# Fitting a minibinder to a charged helical face of a RAN-binding protein

A helix covered in charged side chains is an awkward thing to bind. Water already serves those charges well, and a partner that covers them has to offer something in return. The site on this target, a RAN-binding protein from Bifidobacterium, posed that problem: glutamate, aspartate and lysine surrounded a narrow nonpolar strip of alanine, isoleucine and valine.

The target sequence, possibly one domain of the protein: MADIKEHFEDFKDRMEERHEEHEANRDEKRAERAEEHAAKVIAKEDEKIVKAAGDPQAKLEKVTDKADDKKDKAEGKAAAEEAKATEEQVELNDRFGRQLNLDD

The starting design, an 81-residue minibinder: MKFSSLSKLLLKIARKITISAAKAIKSGDKGEIEKVSKVAKRALEDIEKLNPDSLSDSDKIVRKIIIRLLKLINKFLEKKL

Predicted starting complex, target first:
């Protein structure tokens, strides 16, 4: 019975570690979704460029410049989310002393 | 901090084909339009041959997006022939 308090503290520690892992995994998936969104934006803007080339009233250079700006913004957001997720994963590994076992 | 090497390559291929297709369509030169259409079809074949089992989940999604884009560009090029 003297060990009940120690078992409860172990349970709390595991719960807290699982919670931090869940948050880190959530932010990693957010970075993945931002990357997918950037690819979708790039594809959509490239489609607009091709459509504008076939439209005599469209100013292709202007459409291309706007498309490149939107692509750059989407790529920048994806890079920022990836950098944030990477920093959080490094901090999680440092805080909880985790190490991949690479020497098996 | 960035797309994988494969995803960057696919996006670069898509951009080159997009610019070439736009130039060909604007020129109205059906010879150039047909030339770009052949290049786009060849790229599509190469990208479709990539083994999806060797790709990360993110690379699979980018590949699918780029395949869809190249098919749309080809349809638009063929409408101008």
């Amino acid at each position: 019975m003297a060990d009940i308090k120690e078992h409860f503290e172990d349970f709390k520690d595991r719960m807290e570690e699982r919670h931090e892992e869940h948050e880190a995994n959530r932010d990693e998936k957010r970075a993945e979704r931002a990357e997918e969104h950037a690819a979708k934006v790039i594809a959509k803007e490239d489609e607009k460029i091709v459509k504008a080339a076939g439209d005599p009233q469209a100013k292709l250079e202007k459409v291309t410049d706007k498309a490149d700006d939107k692509k750059d913004k989407a790529e920048g957001k994806a890079a920022a989310e990836e950098a944030k997720a990477t920093e959080e994963q490094v901090e999680l590994n440092d805080r909880f002393g985790r190490q991949l076992n690479l020497d098996d | 901090m960035k797309f994988s090497s494969l995803s960057k390559l696919l996006l670069k291929i898509a951009r080159k084909i997009t610019i070439s297709a736009a130039k060909a369509i604007k020129s109205g030169d059906k010879g150039e339009i047909e030339k770009v259409s052949k290049v786009a079809k060849r790229a599509l074949e190469d990208i479709e041959k990539l083994n999806p089992d060797s790709l990360s989940d993110s690379d699979k999604i980018v590949r699918k997006i780029i395949i869809r884009l190249l098919k749309l560009i080809n349809k638009f090029l063929e409408k101008k022939l």

Nothing was measured at the bench, and all structures and binding effects here were computed. At each step, a script mutated the best design so far, called the reference, and the variant was compared with it.

## Helix 3 over the centre of the site

Step 1 tried L69->M in the binder's helix 3, where leucine rested against the target's A43 and D46. The mutation was predicted to weaken affinity, and the variant could not be placed reliably on the target. Methionine is just as nonpolar but unbranched and more flexible, so leucine's particular shape may have mattered.

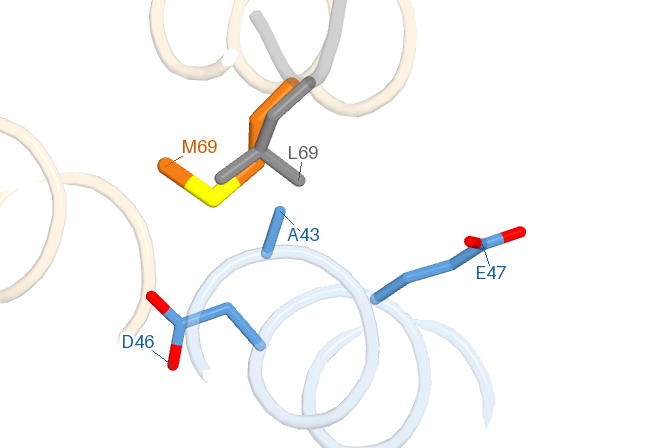
L69->M near the target's A43, D46 and E47, with the old side chain gray, the new one orange and target residues blue. Here and below, any dashes link polar atoms that lie close in one sampled model; only those that persist from model to model count as bonds in the text.

Step 2 paired M1->H with L69->F. The binder's M1, in the N-terminal loop, only grazed the target's A79, while L69 lay over its A43 and D46. The computed verdict was an impaired binder, with no dependable bound structure. A rigid ring may have fitted poorly in leucine's place, though the histidine could also have contributed.

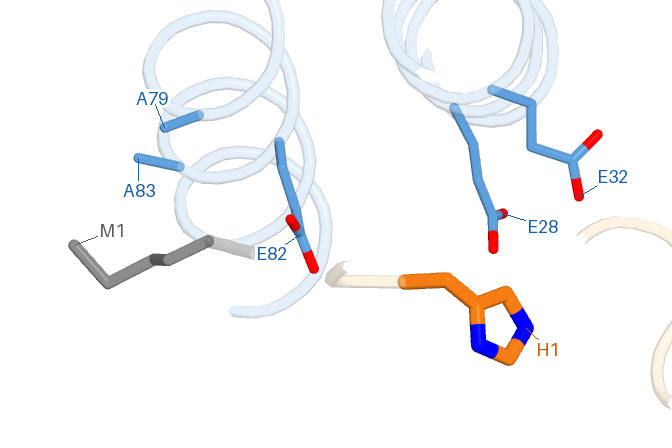
M1->H laid onto the reference pose, with the target's E28, E32, A79, E82 and A83.

Step 3 combined L69->M, again over the target's A43 and D46, with F76->D further along helix 3, where phenylalanine covered the target's V50 and K51. Relative to the reference, this was predicted to be a poorer binder, and its position was uncertain. Aspartate would be a poor cover for valine, but L69->M had already been a setback alone, so the cost of losing F76 remained unknown.

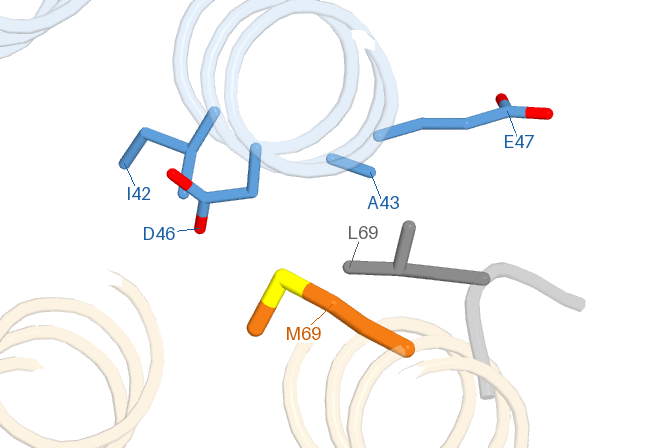
L69->M among the target's I42, A43, D46 and E47.

## Helix 1 and the neighbouring contacts

Step 4 made T18->L in helix 1. Threonine donated a hydrogen bond to the target's D46 and sat snugly against both that residue and I49. Predicted affinity decreased, and no clear binding arrangement emerged. Leucine probably asked for more room than was available, while offering the aspartate no polar partner.

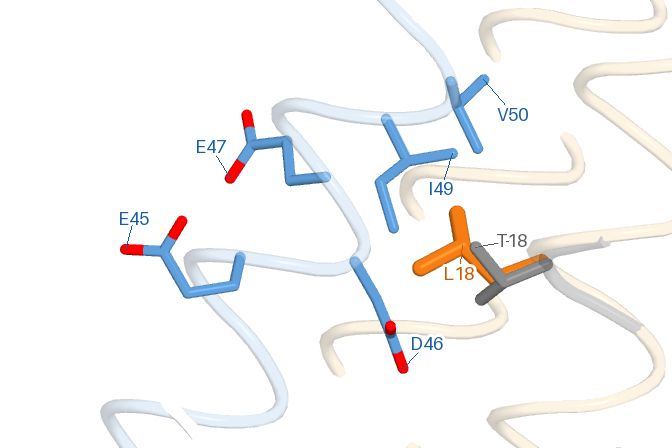
T18->L laid onto the reference pose, with the target's E45, D46, E47, I49 and V50.

Step 5 moved one turn along the helix to A22->L, where alanine just brushed the target's I49 and A53. The change weakened modelled affinity and left the docking unresolved. A light contact does not always mean an empty pocket, and the larger side chain may have held the helices apart.

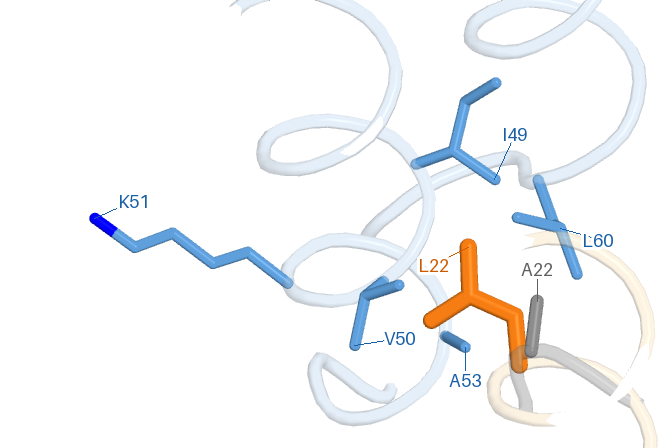
A22->L laid onto the reference pose, with the target's I49, V50, K51, A53 and L60.

Step 6 brought together R15->W and I61->V. In helix 1, R15 formed a salt bridge with the target's D68 but also lay near the like charge of its K71. In helix 3, I61 leaned on the target's E36. The pair gave an impaired binder in the prediction, without a trustworthy pose. Losing the salt bridge, adding a bulky ring or trimming the isoleucine could each have been responsible.

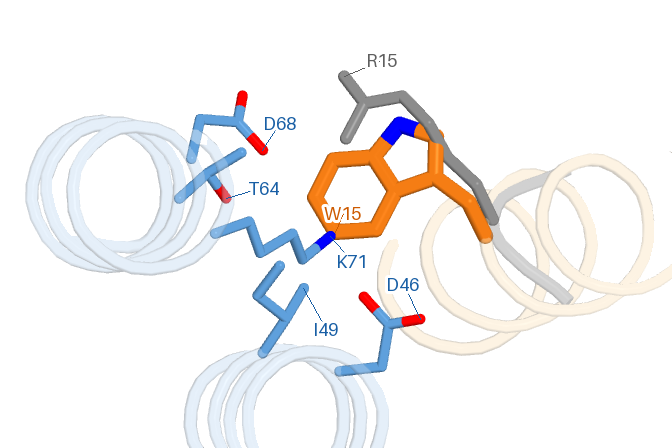
R15->W laid onto the reference pose, with the target's D46, I49, T64, D68 and K71.

Step 7 tested R15->K with T18->Y, altering both the salt bridge to the target's D68 and the close contact with its D46 and I49. The variant was expected to bind less well than the reference, and its placement was doubtful. Lysine kept the charge and tyrosine kept a hydroxyl, but neither kept the geometry. Crowding at position 18 was one plausible cause.

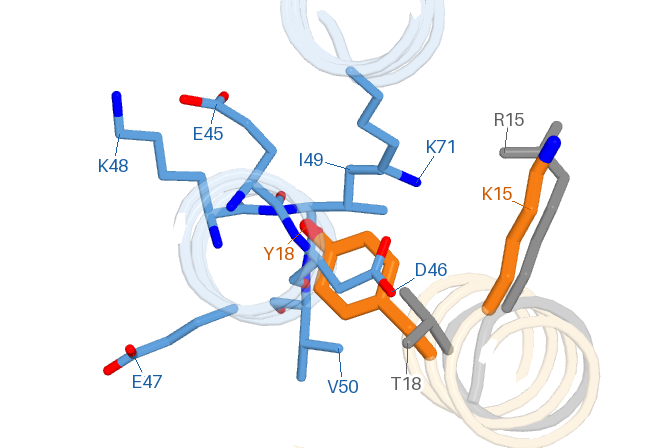
R15->K and T18->Y laid onto the reference pose, with the target's E45, D46, E47, K48, I49, V50 and K71.

Step 8 put T18->M at the same spot beside the target's D46 and I49. Computed affinity fell, and the complex was again poorly defined. Even a flexible side chain seemed unable to make up for added length and a missing hydroxyl.

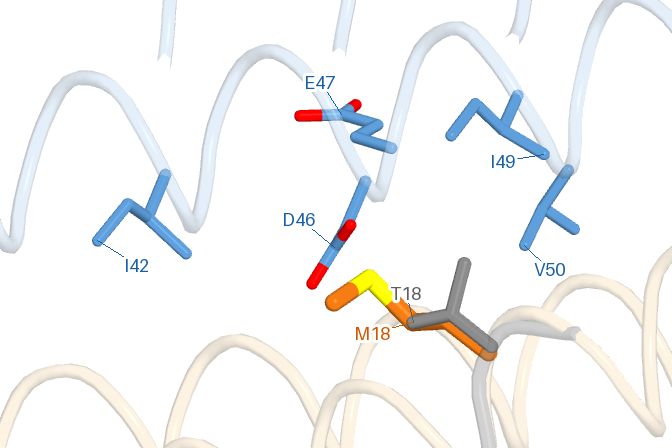
T18->M laid onto the reference pose, with the target's I42, D46, E47, I49 and V50.

Step 9 tried T18->N, exchanging the hydroxyl that bonded to the target's D46 for an amide. This was predicted to weaken affinity, with no settled pose to inspect. Asparagine can donate hydrogen bonds, so polarity alone was evidently not enough. Threonine's compact, branched shape, with a methyl group suited to the target's I49, may have been what all these replacements lacked.

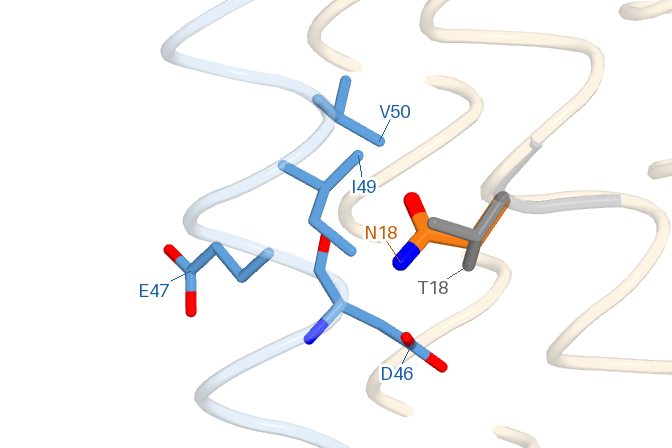
T18->N laid onto the reference pose, with the target's D46, E47, I49 and V50.

Step 10 joined K2->Y with L69->I. The loop residue K2 had only glancing contact with the target's E35 and E82, and L69 covered its A43 and D46. The model's verdict was an impaired binder that it could not position with confidence. Isoleucine branches closer to the backbone than leucine, which again suggested a need for the right shape, although a positive charge near the glutamates had been removed too.

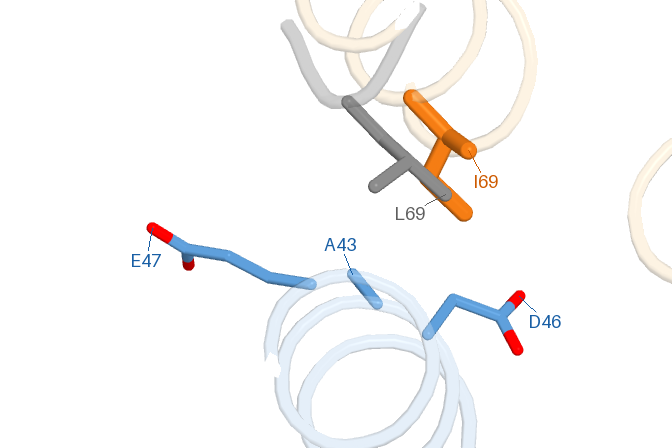
L69->I beside the target's A43, D46 and E47.

Step 11 combined T18->R, at the contact with the target's D46 and I49, with A21->Q, where alanine skimmed its V50. The result was a poorer predicted binder than the reference, with no reliable docking. Arginine could in principle pair with the aspartate, but both mutations added bulk where the helices probably ran close. The starting design remained the reference.

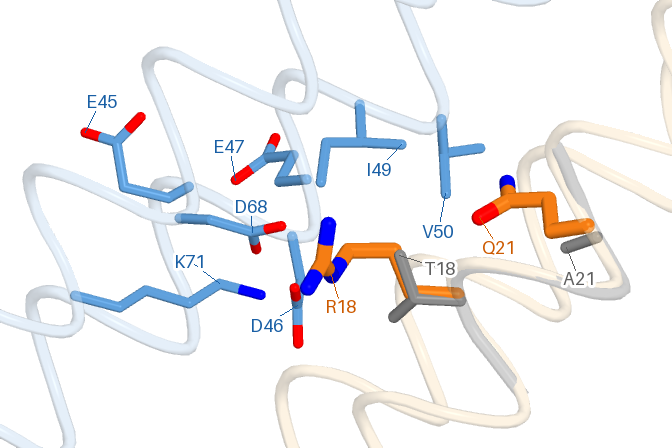
T18->R and A21->Q laid onto the reference pose, with the target's E45, D46, E47, I49, V50, D68 and K71.

## The acidic end of the site and its surroundings

Step 12 made F3->R in the N-terminal loop, where phenylalanine lay against the target's E35. Predicted affinity increased by a large margin. The arginine rested against the target's E32, and the binder's R15 gained contact with the target's I42. A long, positive side chain probably suited this cluster of glutamates better than an aromatic ring did, even though no salt bridge from R3 appeared in this structure. The F3->R variant became the reference.

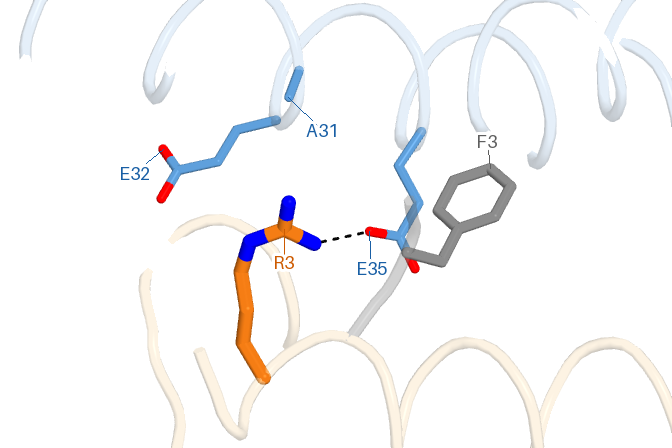
F3->R with the old binder laid onto the new pose, near the target's A31, E32 and E35.

Step 13 tried R15->V with S58->A. In the new reference, R15 touched the target's I42 and K71, still close to that lysine's charge, and formed salt bridges with its D72 and E75. S58, in helix 3, was hydrogen-bonded to the target's E36. The mutations sharply weakened predicted affinity, and the binding mode became uncertain. Both removed polar links to acidic residues, and the small replacements presumably offered little in exchange.

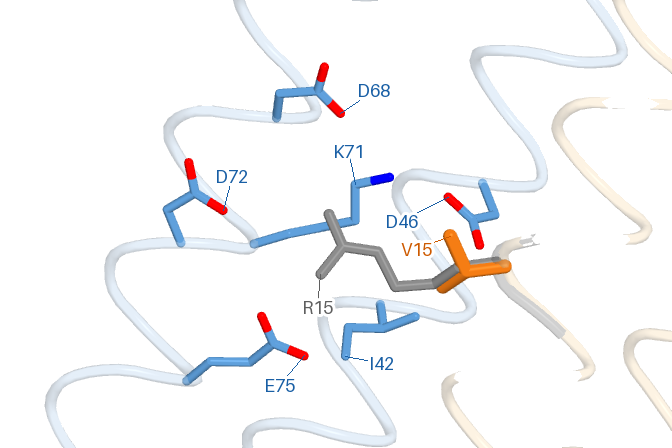
R15->V laid onto the reference pose, with the target's I42, D46, D68, K71, D72 and E75.

Step 14 paired R15->W with D57->R. R15 had the same contacts with the target's I42, K71, D72 and E75, while D57, in helix 3, had no lasting contact with the target. The computed verdict was an improved binder, and the pose shifted. W15 settled against the target's D46 and I49. R57 formed a salt bridge with the target's E36 and lay along its R33, despite their like charges.

The shift reached other binder residues too. R3 gained a salt bridge to the target's E75, T18 reached its V50, and S58 gained a hydrogen bond to its E32. In exchange, the binder's K8 lost a salt bridge to the target's E82, T18 lost its hydrogen bond to D46, and K26 left the target's L60.

Tryptophan's broad ring and the charge reversal near the glutamates could both have helped, but neither was tested alone. R15->W had also been part of the setback in step 6, with a different partner and background, so its value may depend on context. Both mutations joined F3->R in the reference.

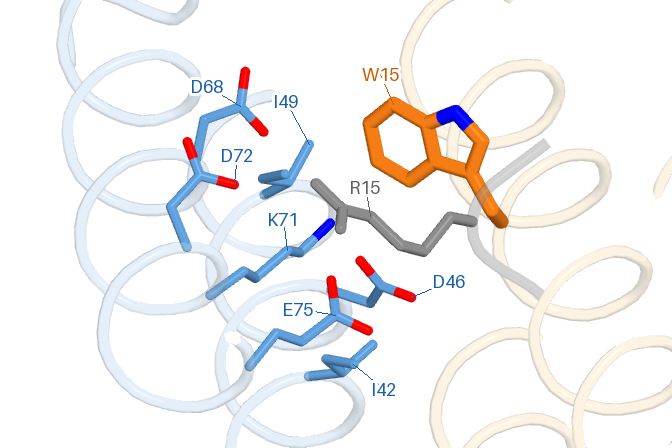
R15->W with the target's I42, D46, I49, D68, K71, D72 and E75.

Step 15 introduced S58->E and L72->R in helix 3. Serine was hydrogen-bonded to the target's E32 and E36, and leucine rested on its E47. Against the reference, this was predicted to be a much poorer binder, with no convincing pose. Glutamate would put a negative charge between carboxylates that had been accepting hydrogen bonds, a likely source of repulsion. Arginine looked compatible with the target's E47, but its own effect could not be separated.

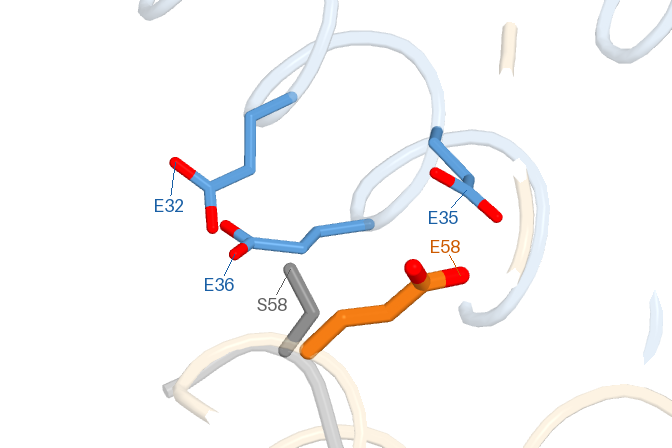
S58->E laid onto the reference pose, with the target's E32, E35 and E36.

Step 16 combined R3->V with A21->R. The binder's R3 now lay against the target's E35 and formed salt bridges with E35 and E75, while A21 only brushed the target's V50. Modelled affinity dropped steeply, and the binder could not be firmly placed. Valine could not keep those salt bridges, consistent with the preference for arginine in step 12, though crowding at position 21 may have added to the loss.

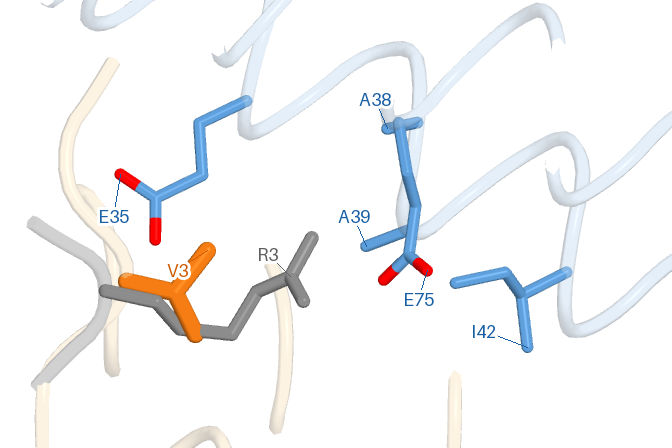
R3->V laid onto the reference pose, with the target's E35, A38, A39, I42 and E75.

## The far end of helix 1

Step 17 tested K26->H, where lysine made only faint contact with the target's A53. The mutation was predicted to weaken affinity. Histidine nevertheless formed hydrogen bonds with the backbone of the target's A53 and with its Q57, and nestled against Q57 and L60. These added contacts did not explain the outcome, and the mutation was not kept.

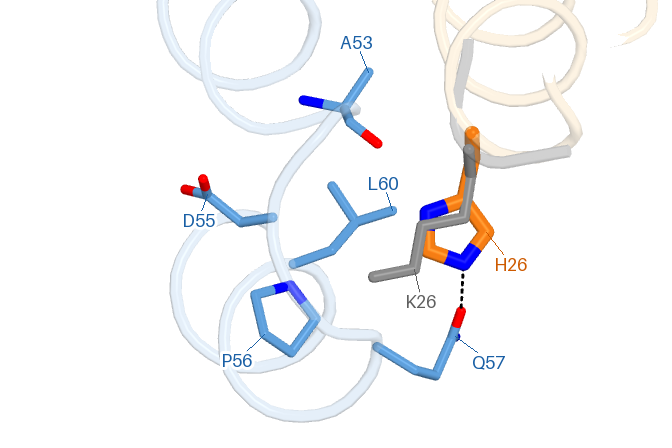
K26->H with the target's A53, D55, P56, Q57 and L60.

## The whole interface

The best design overall came from step 14 and carried F3->R, R15->W and D57->R. It was predicted to bind far better than the starting design, with a confidently modelled interface.

Its sequence: MKRSSLSKLLLKIAWKITISAAKAIKSGDKGEIEKVSKVAKRALEDIEKLNPDSLSRSDKIVRKIIIRLLKLINKFLEKKL

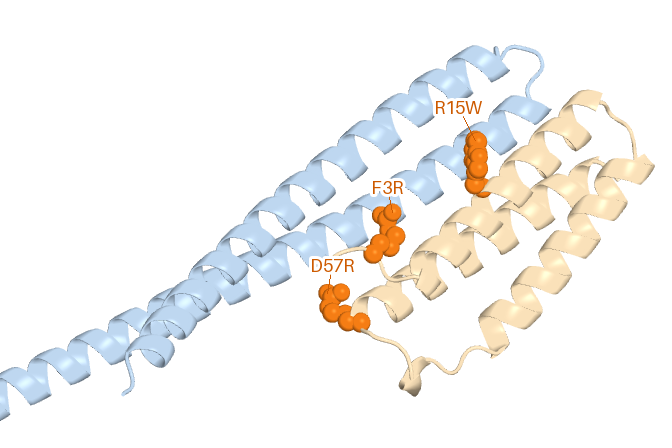
The final complex, with the target pale blue, the binder pale orange and the side chains that differ from the start as orange spheres.

## What this target wants from a binder

At the acidic end, around the target's E32, E35, E36 and E75, the predictions favored positive charges and hydrogen-bond donors. Arginine at binder position 3 had the clearest support, since it helped as a lone mutation. The best design also offered R57 and the small hydroxyl of S58, and variants that replaced that serine with alanine or glutamate, alongside other changes, fared much worse.

In the centre, the predictions favored a close fit: compact threonine at binder position 18, alanine at 22 and leucine at 69. Shape seemed to matter more at position 18 than the hydrogen bond, which the best design had lost. Tryptophan at 15 covered the target's D46 and I49, but was favored only in the company of R3 and R57. The binder's nonpolar L11, I25, I61, I65, L72, I73 and F76 completed the contact along the target helix, although none was tested alone.

The predictions argued against enlarging binder positions 18 and 22, against swapping L69 for another merely nonpolar residue and, less certainly, against bulk at 21 or negative charge facing the glutamates. They also gave no automatic reward for extra contacts at the rim, as histidine at position 26 showed.